# A nanobody against a putative lipoprotein from Enterobacteriaceae

The target, a putative lipoprotein or possibly one domain of it: MPFLQHSVVANQLTLLKYNAGLADPQIQAKGDTLYVTGEQVKYRDSREGIIRANRIVMNDLPDGIKTIRITGKSP

The starting nanobody: QVQLVETGGGLVQAGGSLRLSCAASGNDFRFLDMGWYRQAPGKQRELVAAITKKGRTKYADSVQGRFTISRDNAKNAVYLQMNSLTPEDTAVYFCNAKRARIEGDDDPTEYWGQGTQVTVSS

Co-folded model of the target and the binder:
Amino acid sequence: MPFLQHSVVANQLTLLKYNAGLADPQIQAKGDTLYVTGEQVKYRDSREGIIRANRIVMNDLPDGIKTIRITGKSP
Amino acid sequence: QVQLVETGGGLVQAGGSLRLSCAASGNDFRFLDMGWYRQAPGKQRELVAAITKKGRTKYADSVQGRFTISRDNAKNAVYLQMNSLTPEDTAVYFCNAKRARIEGDDDPTEYWGQGTQVTVSS
Repeated sequence: MPFLQHSVVANQLTLLKYNAGLADPQIQAKGDTLYVTGEQVKYRDSREGIIRANRIVMNDLPDGIKTIRITGKSP
Repeated sequence: QVQLVETGGGLVQAGGSLRLSCAASGNDFRFLDMGWYRQAPGKQRELVAAITKKGRTKYADSVQGRFTISRDNAKNAVYLQMNSLTPEDTAVYFCNAKRARIEGDDDPTEYWGQGTQVTVSS
């Protein structure tokens, strides 16, 4: 199971909220998949938020993660 | 898209050393897990050394202690320092890159170079 360091995740959640525009963002690793959840509340084009979210988690991705899944609930 | 180009192969005498380089194109090198594989005639391609995006390394038993993989993210490059070579190291060496699958992105997650020949004479 990939290891999630608390300080890394806290920084990523801050960036997910303020840079990627996700309300109440969460990060969970299940198997080799990293799940990022949160409602998009900043960008009208949800693709911008998805691009930013992917970059944020890619910049400090745990070894062993093979898939990133961004599951934002849209209005 | 990532393109990988290997250099540094050639003919060397047993006991000698070679340094292989793999240059990667594209903007996202820092996200790639990199590796060197080799294939001798009539054999299956095998992992030689791997280095993760975070710098963690792994080696095949047959090369442990003789080969060193390293990466330079500023130069988009990965290297294989090969010391104490024997004729059994003779093969085509391939650079490999892997990235995490991003949901909704259809780009390939694995890339291969064309290979560079290493020949170790006795």

Residues are numbered sequentially along each chain, without an antibody scheme. The site ran from a helix through a loop into a strand. The binder's CDR1 lay against target Met58 and Asn59 on the helix, CDR2 gathered around target Asp63 in the loop, and CDR3 paired its backbone with target Lys66 and Ile68. All structures and binding outcomes here were computed, and none has been measured.

## CDR2 and the acidic loop

Given K53Y+R56V, predicted binding dropped sharply from that of the starting design. Binder Arg56 had formed a salt bridge with target Asp63, while Lys53 grazed target Leu61 and Asp63. The variant could not be placed reliably. Removing positive charge beside an acidic loop was a plausible cause, though the replacements were not separated.

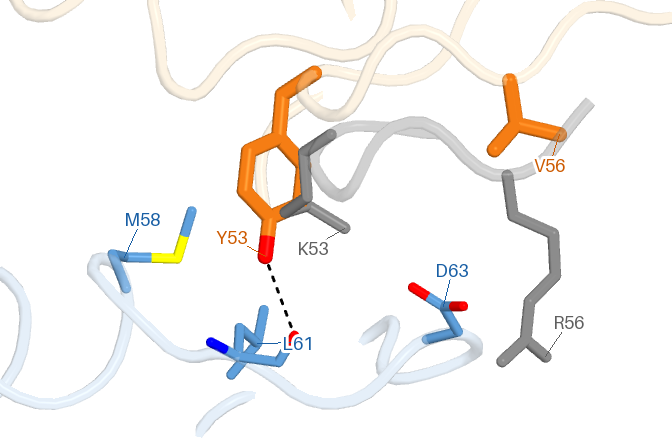
K53Y+R56V beside target Met58, Leu61 and Asp63, with old side chains gray, new ones orange and target residues blue. Each close-up shows one of several predicted models, with close polar atoms joined by dashes; the discussion ignores those that don't recur across predictions.

For K54N+T57I, the prediction was better binding. Binder Lys54 had formed a salt bridge with target Asp60. Asparagine instead hydrogen-bonded to target Asp63 and the backbone of Leu61, and binder Lys53 gained a salt bridge to Asp63. Position 57 made no steady contact either way, so I suspect the short amide mattered more, but both replacements were carried forward in the running best.

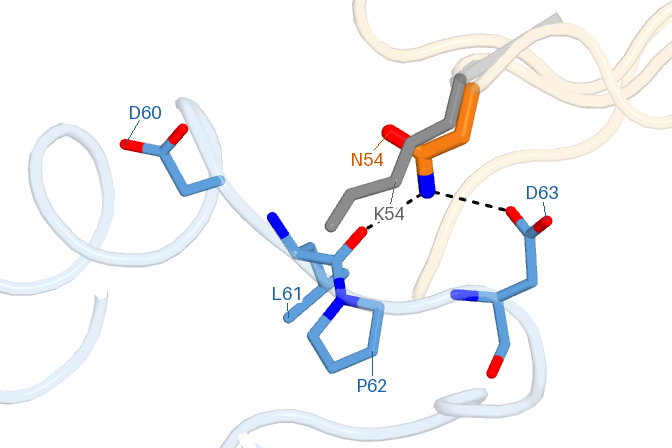
K54N beside target Asp60, Leu61, Pro62 and Asp63.

## The strand edge and the helix face

With R101T+E103D, modelled binding appeared diminished. Both positions kept their backbone pairing, which needs no particular side chain. However, binder residue 103 lost a hydrogen bond to the backbone of target Ile70, and binder Lys53 lost its salt bridge. Either loss could have contributed.

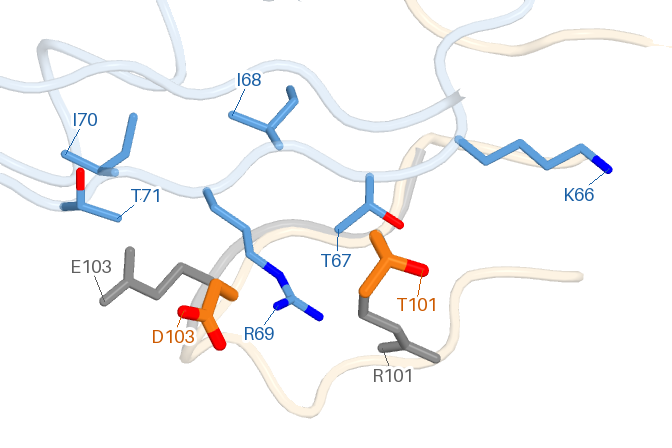
R101T+E103D along the target from Lys66 to Thr71.

Swapping in R30Y made the nanobody a weaker binder in the prediction. Tyrosine kept the arginine's hydrogen bond to target Asn59, added packing there and removed a positive charge near target Arg55. That all looked favorable, so the contacts did not explain the result.

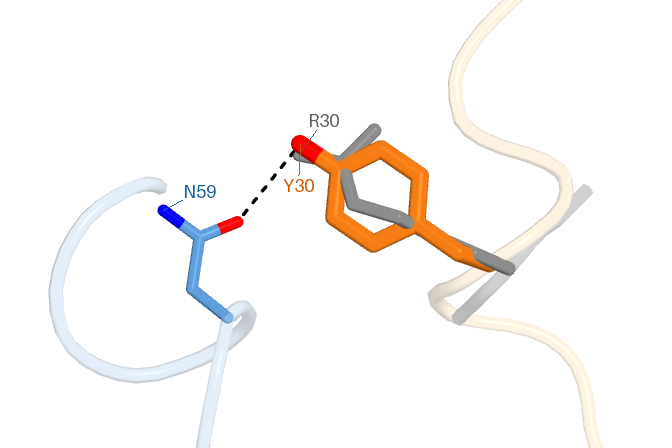
R30Y beside target Asn59.

The F31N variant was predicted to lose a great deal of affinity. Binder Phe31 had rested on target Met58 and Asn59, whereas asparagine touched only Met58. A small polar amide was probably a poor cover for that greasy methionine.

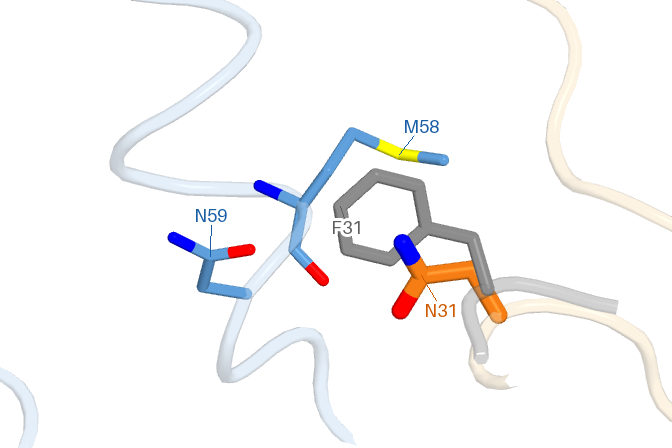
F31N against target Met58 and Asn59.

## CDR3 between helix and strand

With K53F+A100D made, binding was expected to be far poorer, and no dependable model of the complex emerged. Binder Lys53 had touched target Leu61 and paired with Asp63, and binder Ala100 had sat against target Lys66. Losing the salt bridge or pressing a carboxylate into the alanine's place could each have been costly.

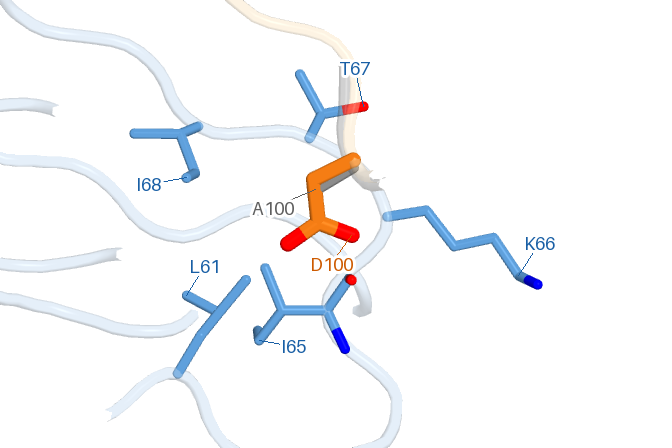
A100D, laid onto the earlier design's pose, near target Leu61 and Ile65 to Ile68.

Predicted binding rose with I102L alone. Isoleucine had touched target Asn54 and Met58, both on the helix. Leucine gave up Met58 but reached target Ile50, Ile68 and Ile70, spanning helix and strand. Moving the branch point away from the backbone apparently let it settle among these hydrophobic side chains. This became the running best.

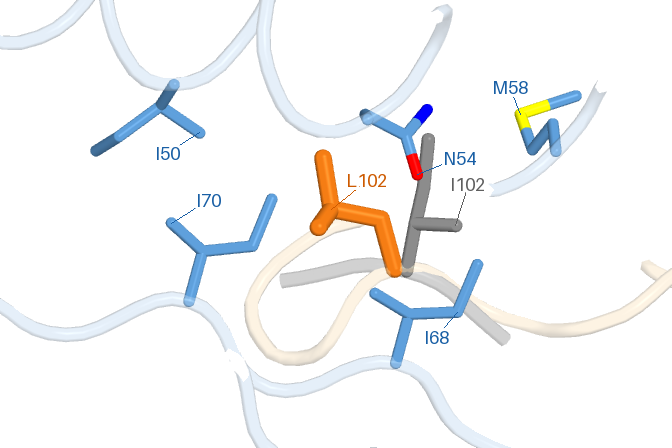
I102L among target Ile50, Asn54, Met58, Ile68 and Ile70.

The computed verdict on A100R+L102I+E103D was much worse binding. The variant had no trustworthy placement, so only the old contacts could be read. It undid the leucine's gain, shortened a glutamate then paired with target Arg69, and put a long, charged residue where alanine had fitted against target Lys66 and Ile68.

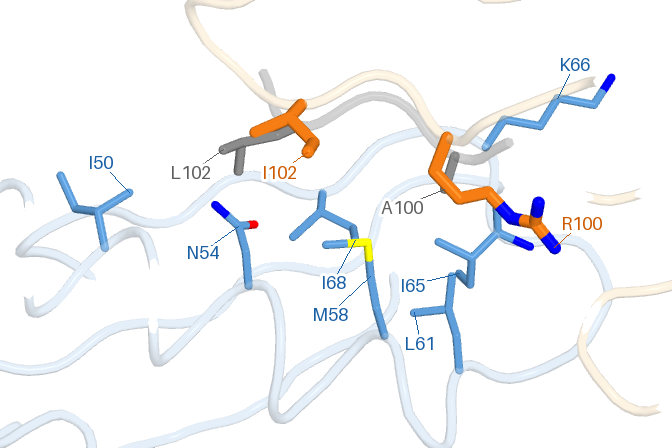
A100R+L102I near target Ile50, Asn54, Met58, Lys66 and Ile68.

In the presence of A100Y+E103Q, predicted binding appeared greatly diminished, again without a reliable complex. Glutamine could not supply the glutamate's salt bridge to target Arg69, and tyrosine may have been too bulky for the alanine's place beside target Lys66 and Ile68.

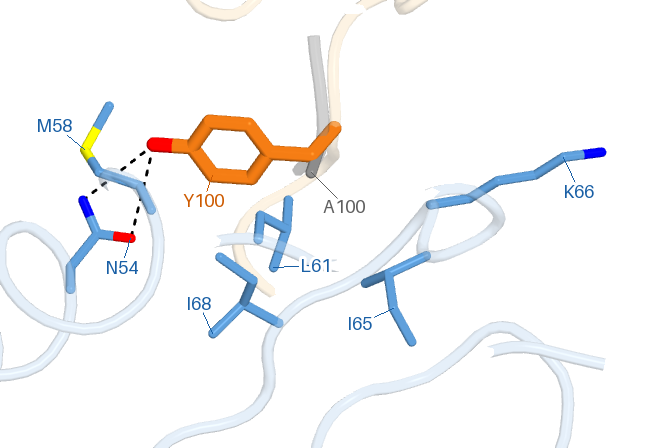
A100Y near target Met58, Leu61, Ile65, Lys66 and Ile68.

## Around target Asp63

Introducing K53F+N54K+E103D left a far weaker binder by prediction. Binder Phe53 still leaned on target Leu61 but offered Asp63 no salt bridge, and the restored Lys54 lacked the asparagine's hydrogen bond to that carboxylate. Binder Asp103 gained hydrogen bonds while losing its salt bridge to target Arg69. The looser hold on Asp63 was a likely contributor.

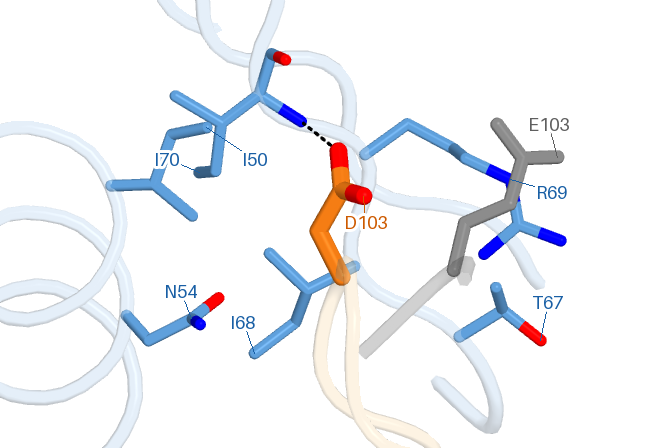
E103D near target Ile50, Asn54 and Thr67 to Ile70.

The R56K variant kept roughly the predicted affinity of the running best and was not adopted. Arginine's salt bridge to target Asp63 gave way to a glancing contact. That bridge seemed dispensable here, perhaps because binder Thr52, Lys53 and Asn54 already engaged the carboxylate.

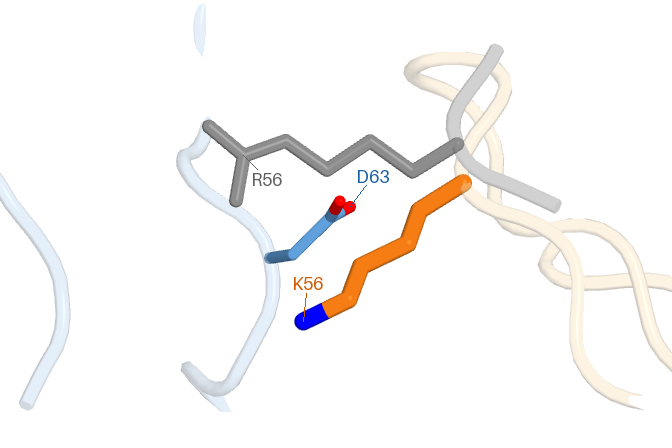
R56K beside target Asp63.

Once K53N was made, computed binding was far poorer. Asparagine only brushed target Met58 and Leu61, giving up the lysine's packing on Leu61 and salt bridge to Asp63. Binder Thr52 lost its hold on Asp63 too. This single replacement suggested that lysine served twice, its hydrocarbon stem against the leucine and its charged tip against the aspartate.

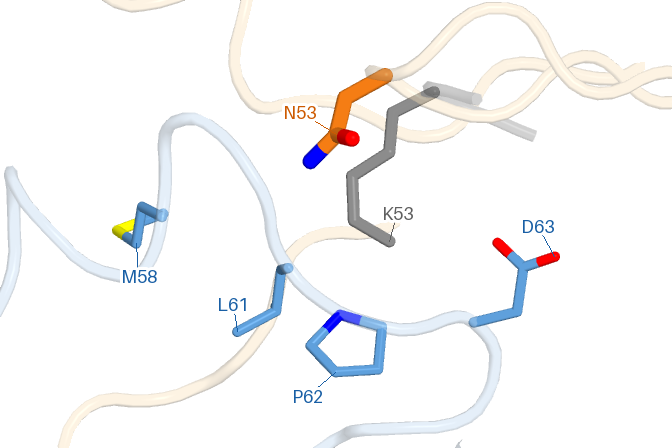
K53N near target Met58, Leu61, Pro62 and Asp63.

## The helix face and the periphery

Given F31V+R56L, predicted binding stayed about level, and the running best was unchanged. Binder Val31 kept target Met58 but lost the ring's contacts with Arg55 and Asn59, while Leu56 scarcely reached target Asp63. Binder Arg99 picked up contact with Met58. Set beside F31N, this suggested that hydrophobic character at position 31 mattered more than size.

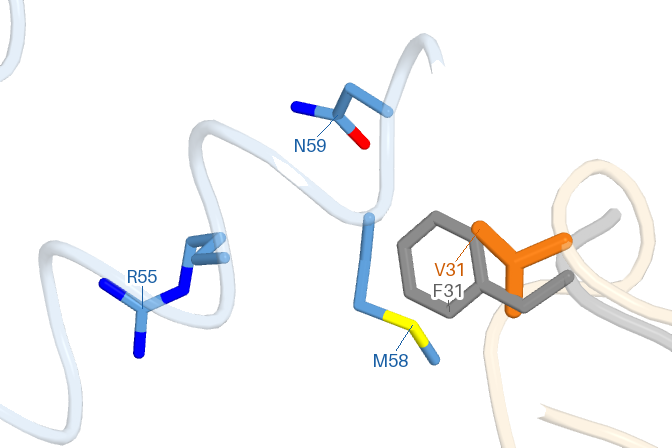
F31V against target Arg55, Met58 and Asn59.

For T109V, the prediction was essentially no change. Neither threonine nor valine made steady contact with the target, and the variant was set aside.

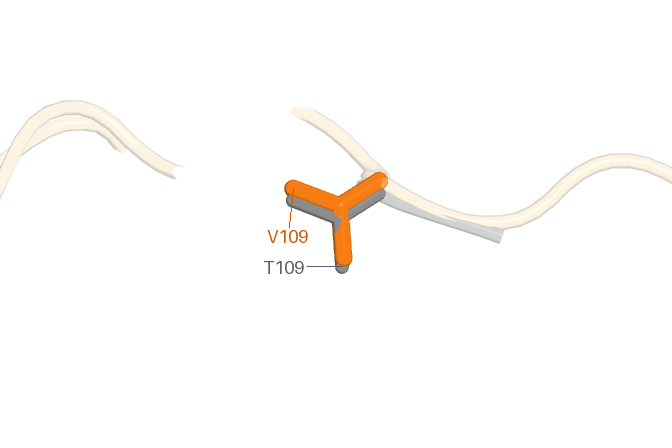
T109V, with no target residue close enough to be drawn.

With D28N+F31W+A100N, modelled binding appeared reduced. Binder position 28 lost a salt bridge to target Arg55, while Trp31 still covered the helix and hydrogen-bonded to target Asn59. Binder Asn100 traded target Lys66 and Ile68 for Met58, Leu61 and the backbone of Ile65. Binder Lys53 lost both its packing and its salt bridge, possibly because the larger residue 100 intruded near Leu61.

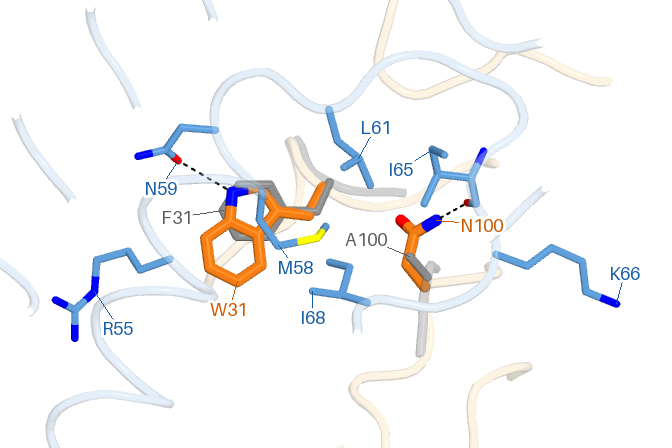
A100N+F31W near target Arg55, Met58, Asn59, Leu61 and Ile65.

## CDR3 and the neighboring loops

Swapping in D28I+L102M+T109V gave a stronger predicted binder, and all three replacements entered the running best. Binder Ile28 lost the salt bridge to target Arg55 and, like Val109, made no steady contact. Met102 lay against target Asn54 and Met58, leaving the isoleucines that leucine had touched. Binder Glu103 now reached target Ile50 and made hydrogen bonds from its own backbone to target Asn54 and to the backbone of target Ile70. That resettling may explain the gain, but methionine was never tested alone.

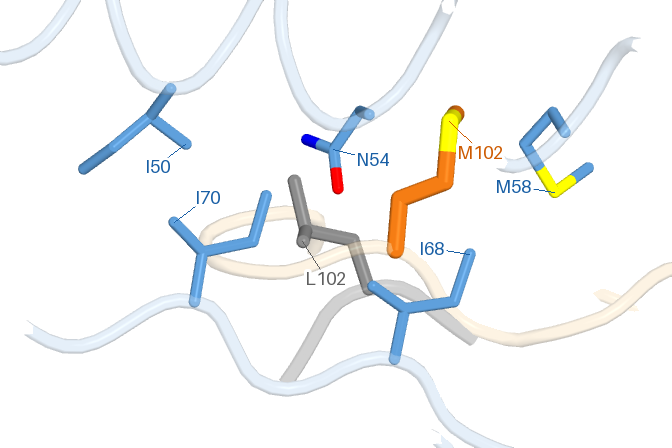
L102M among target Ile50, Asn54, Met58, Ile68 and Ile70.

The R56L+M102I variant lost much of its predicted affinity. Binder Leu56 gave up the bridge to target Asp63, Ile102 kept target Asn54 but lost Met58, and Glu103 shed its newly gained contacts. Since R56L had been tolerated alongside F31V, the β-branched isoleucine was the likelier cause.

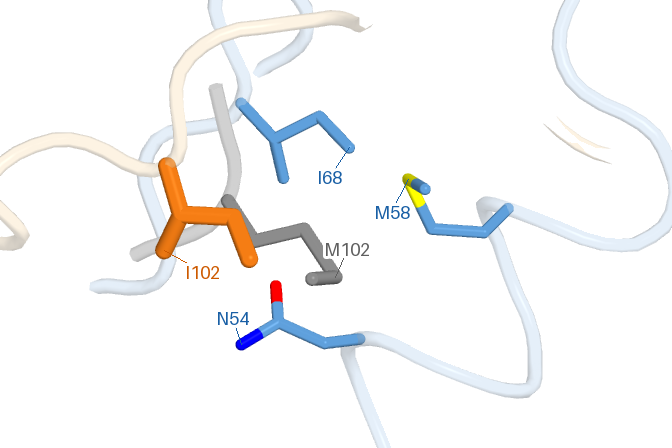
M102I near target Asn54, Met58 and Ile68.

With R56K+A100V+R101T made, binding was expected to be much poorer. Binder Thr101 preserved the backbone pairing, and Lys56 again only grazed target Asp63. Where alanine had touched just target Lys66, Val100 also pressed on target Leu61, Thr67 and Ile68, yet binder Lys53 lost its salt bridge. The added contacts may have reflected crowding.

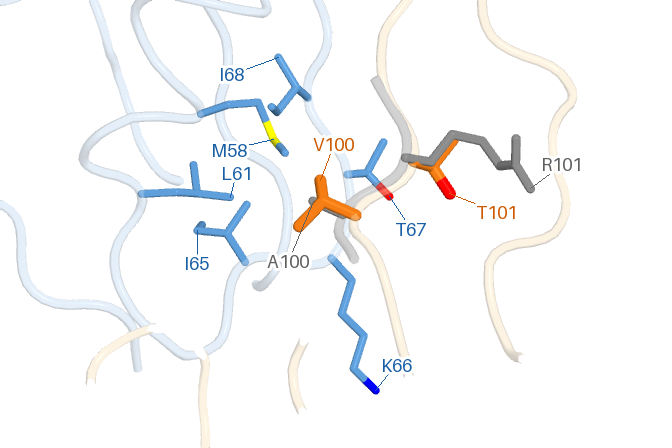
A100V+R101T near target Met58, Leu61 and Ile65 to Ile68.

Given F31S+N54Y+A100V, predicted binding fell steeply. Binder Ser31 hardly reached target Met58, which phenylalanine had covered. Tyr54 hydrogen-bonded to the target backbone but abandoned Asp63, and binder Thr52 lost its hydrogen bond there too. Val100 again spread onto target Leu61 and the strand. With every CDR altered, no single replacement could be blamed.

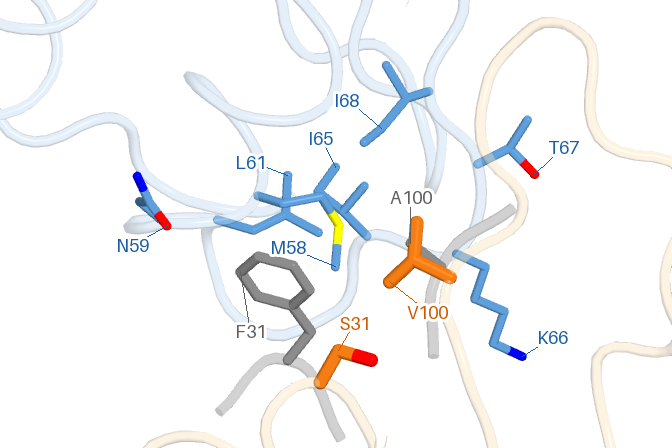
A100V+F31S near target Met58, Asn59, Leu61 and Ile65 to Ile68.

## The whole interface

The best design carried D28I+K54N+T57I+I102M+T109V. Its interface was confidently modelled, and it was predicted to bind far better than the starting nanobody.

Its sequence: QVQLVETGGGLVQAGGSLRLSCAASGNIFRFLDMGWYRQAPGKQRELVAAITKNGRIKYADSVQGRFTISRDNAKNAVYLQMNSLTPEDTAVYFCNAKRARMEGDDDPVEYWGQGTQVTVSS

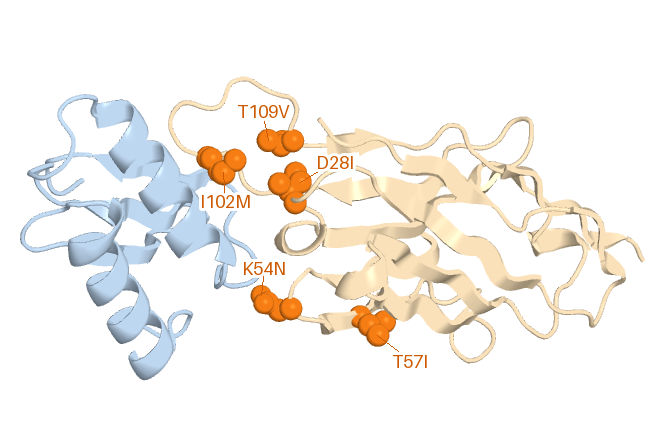
The final complex, with the target pale blue, the binder pale orange and side chains that differ from the start as orange spheres.

At the loop, the predictions favored surrounding target Asp63 with binder Thr52, Lys53 and Asn54: short hydrogen-bonding side chains flanking a long cation that also lay against target Leu61. On the helix, they favored a hydrophobic binder residue 31 over target Met58, and arginine over tyrosine at 30. Along the strand, they favored backbone pairing through binder Arg101 and Glu103, a small alanine at 100, and leucine or methionine at 102. The salt bridges from binder positions 28 and 56 appeared expendable.

The clearest things to avoid were replacing Lys53, a small polar residue at 31 and isoleucine at 102. Every variant that enlarged Ala100 or replaced Glu103 was also predicted to bind worse, although those replacements always came with others.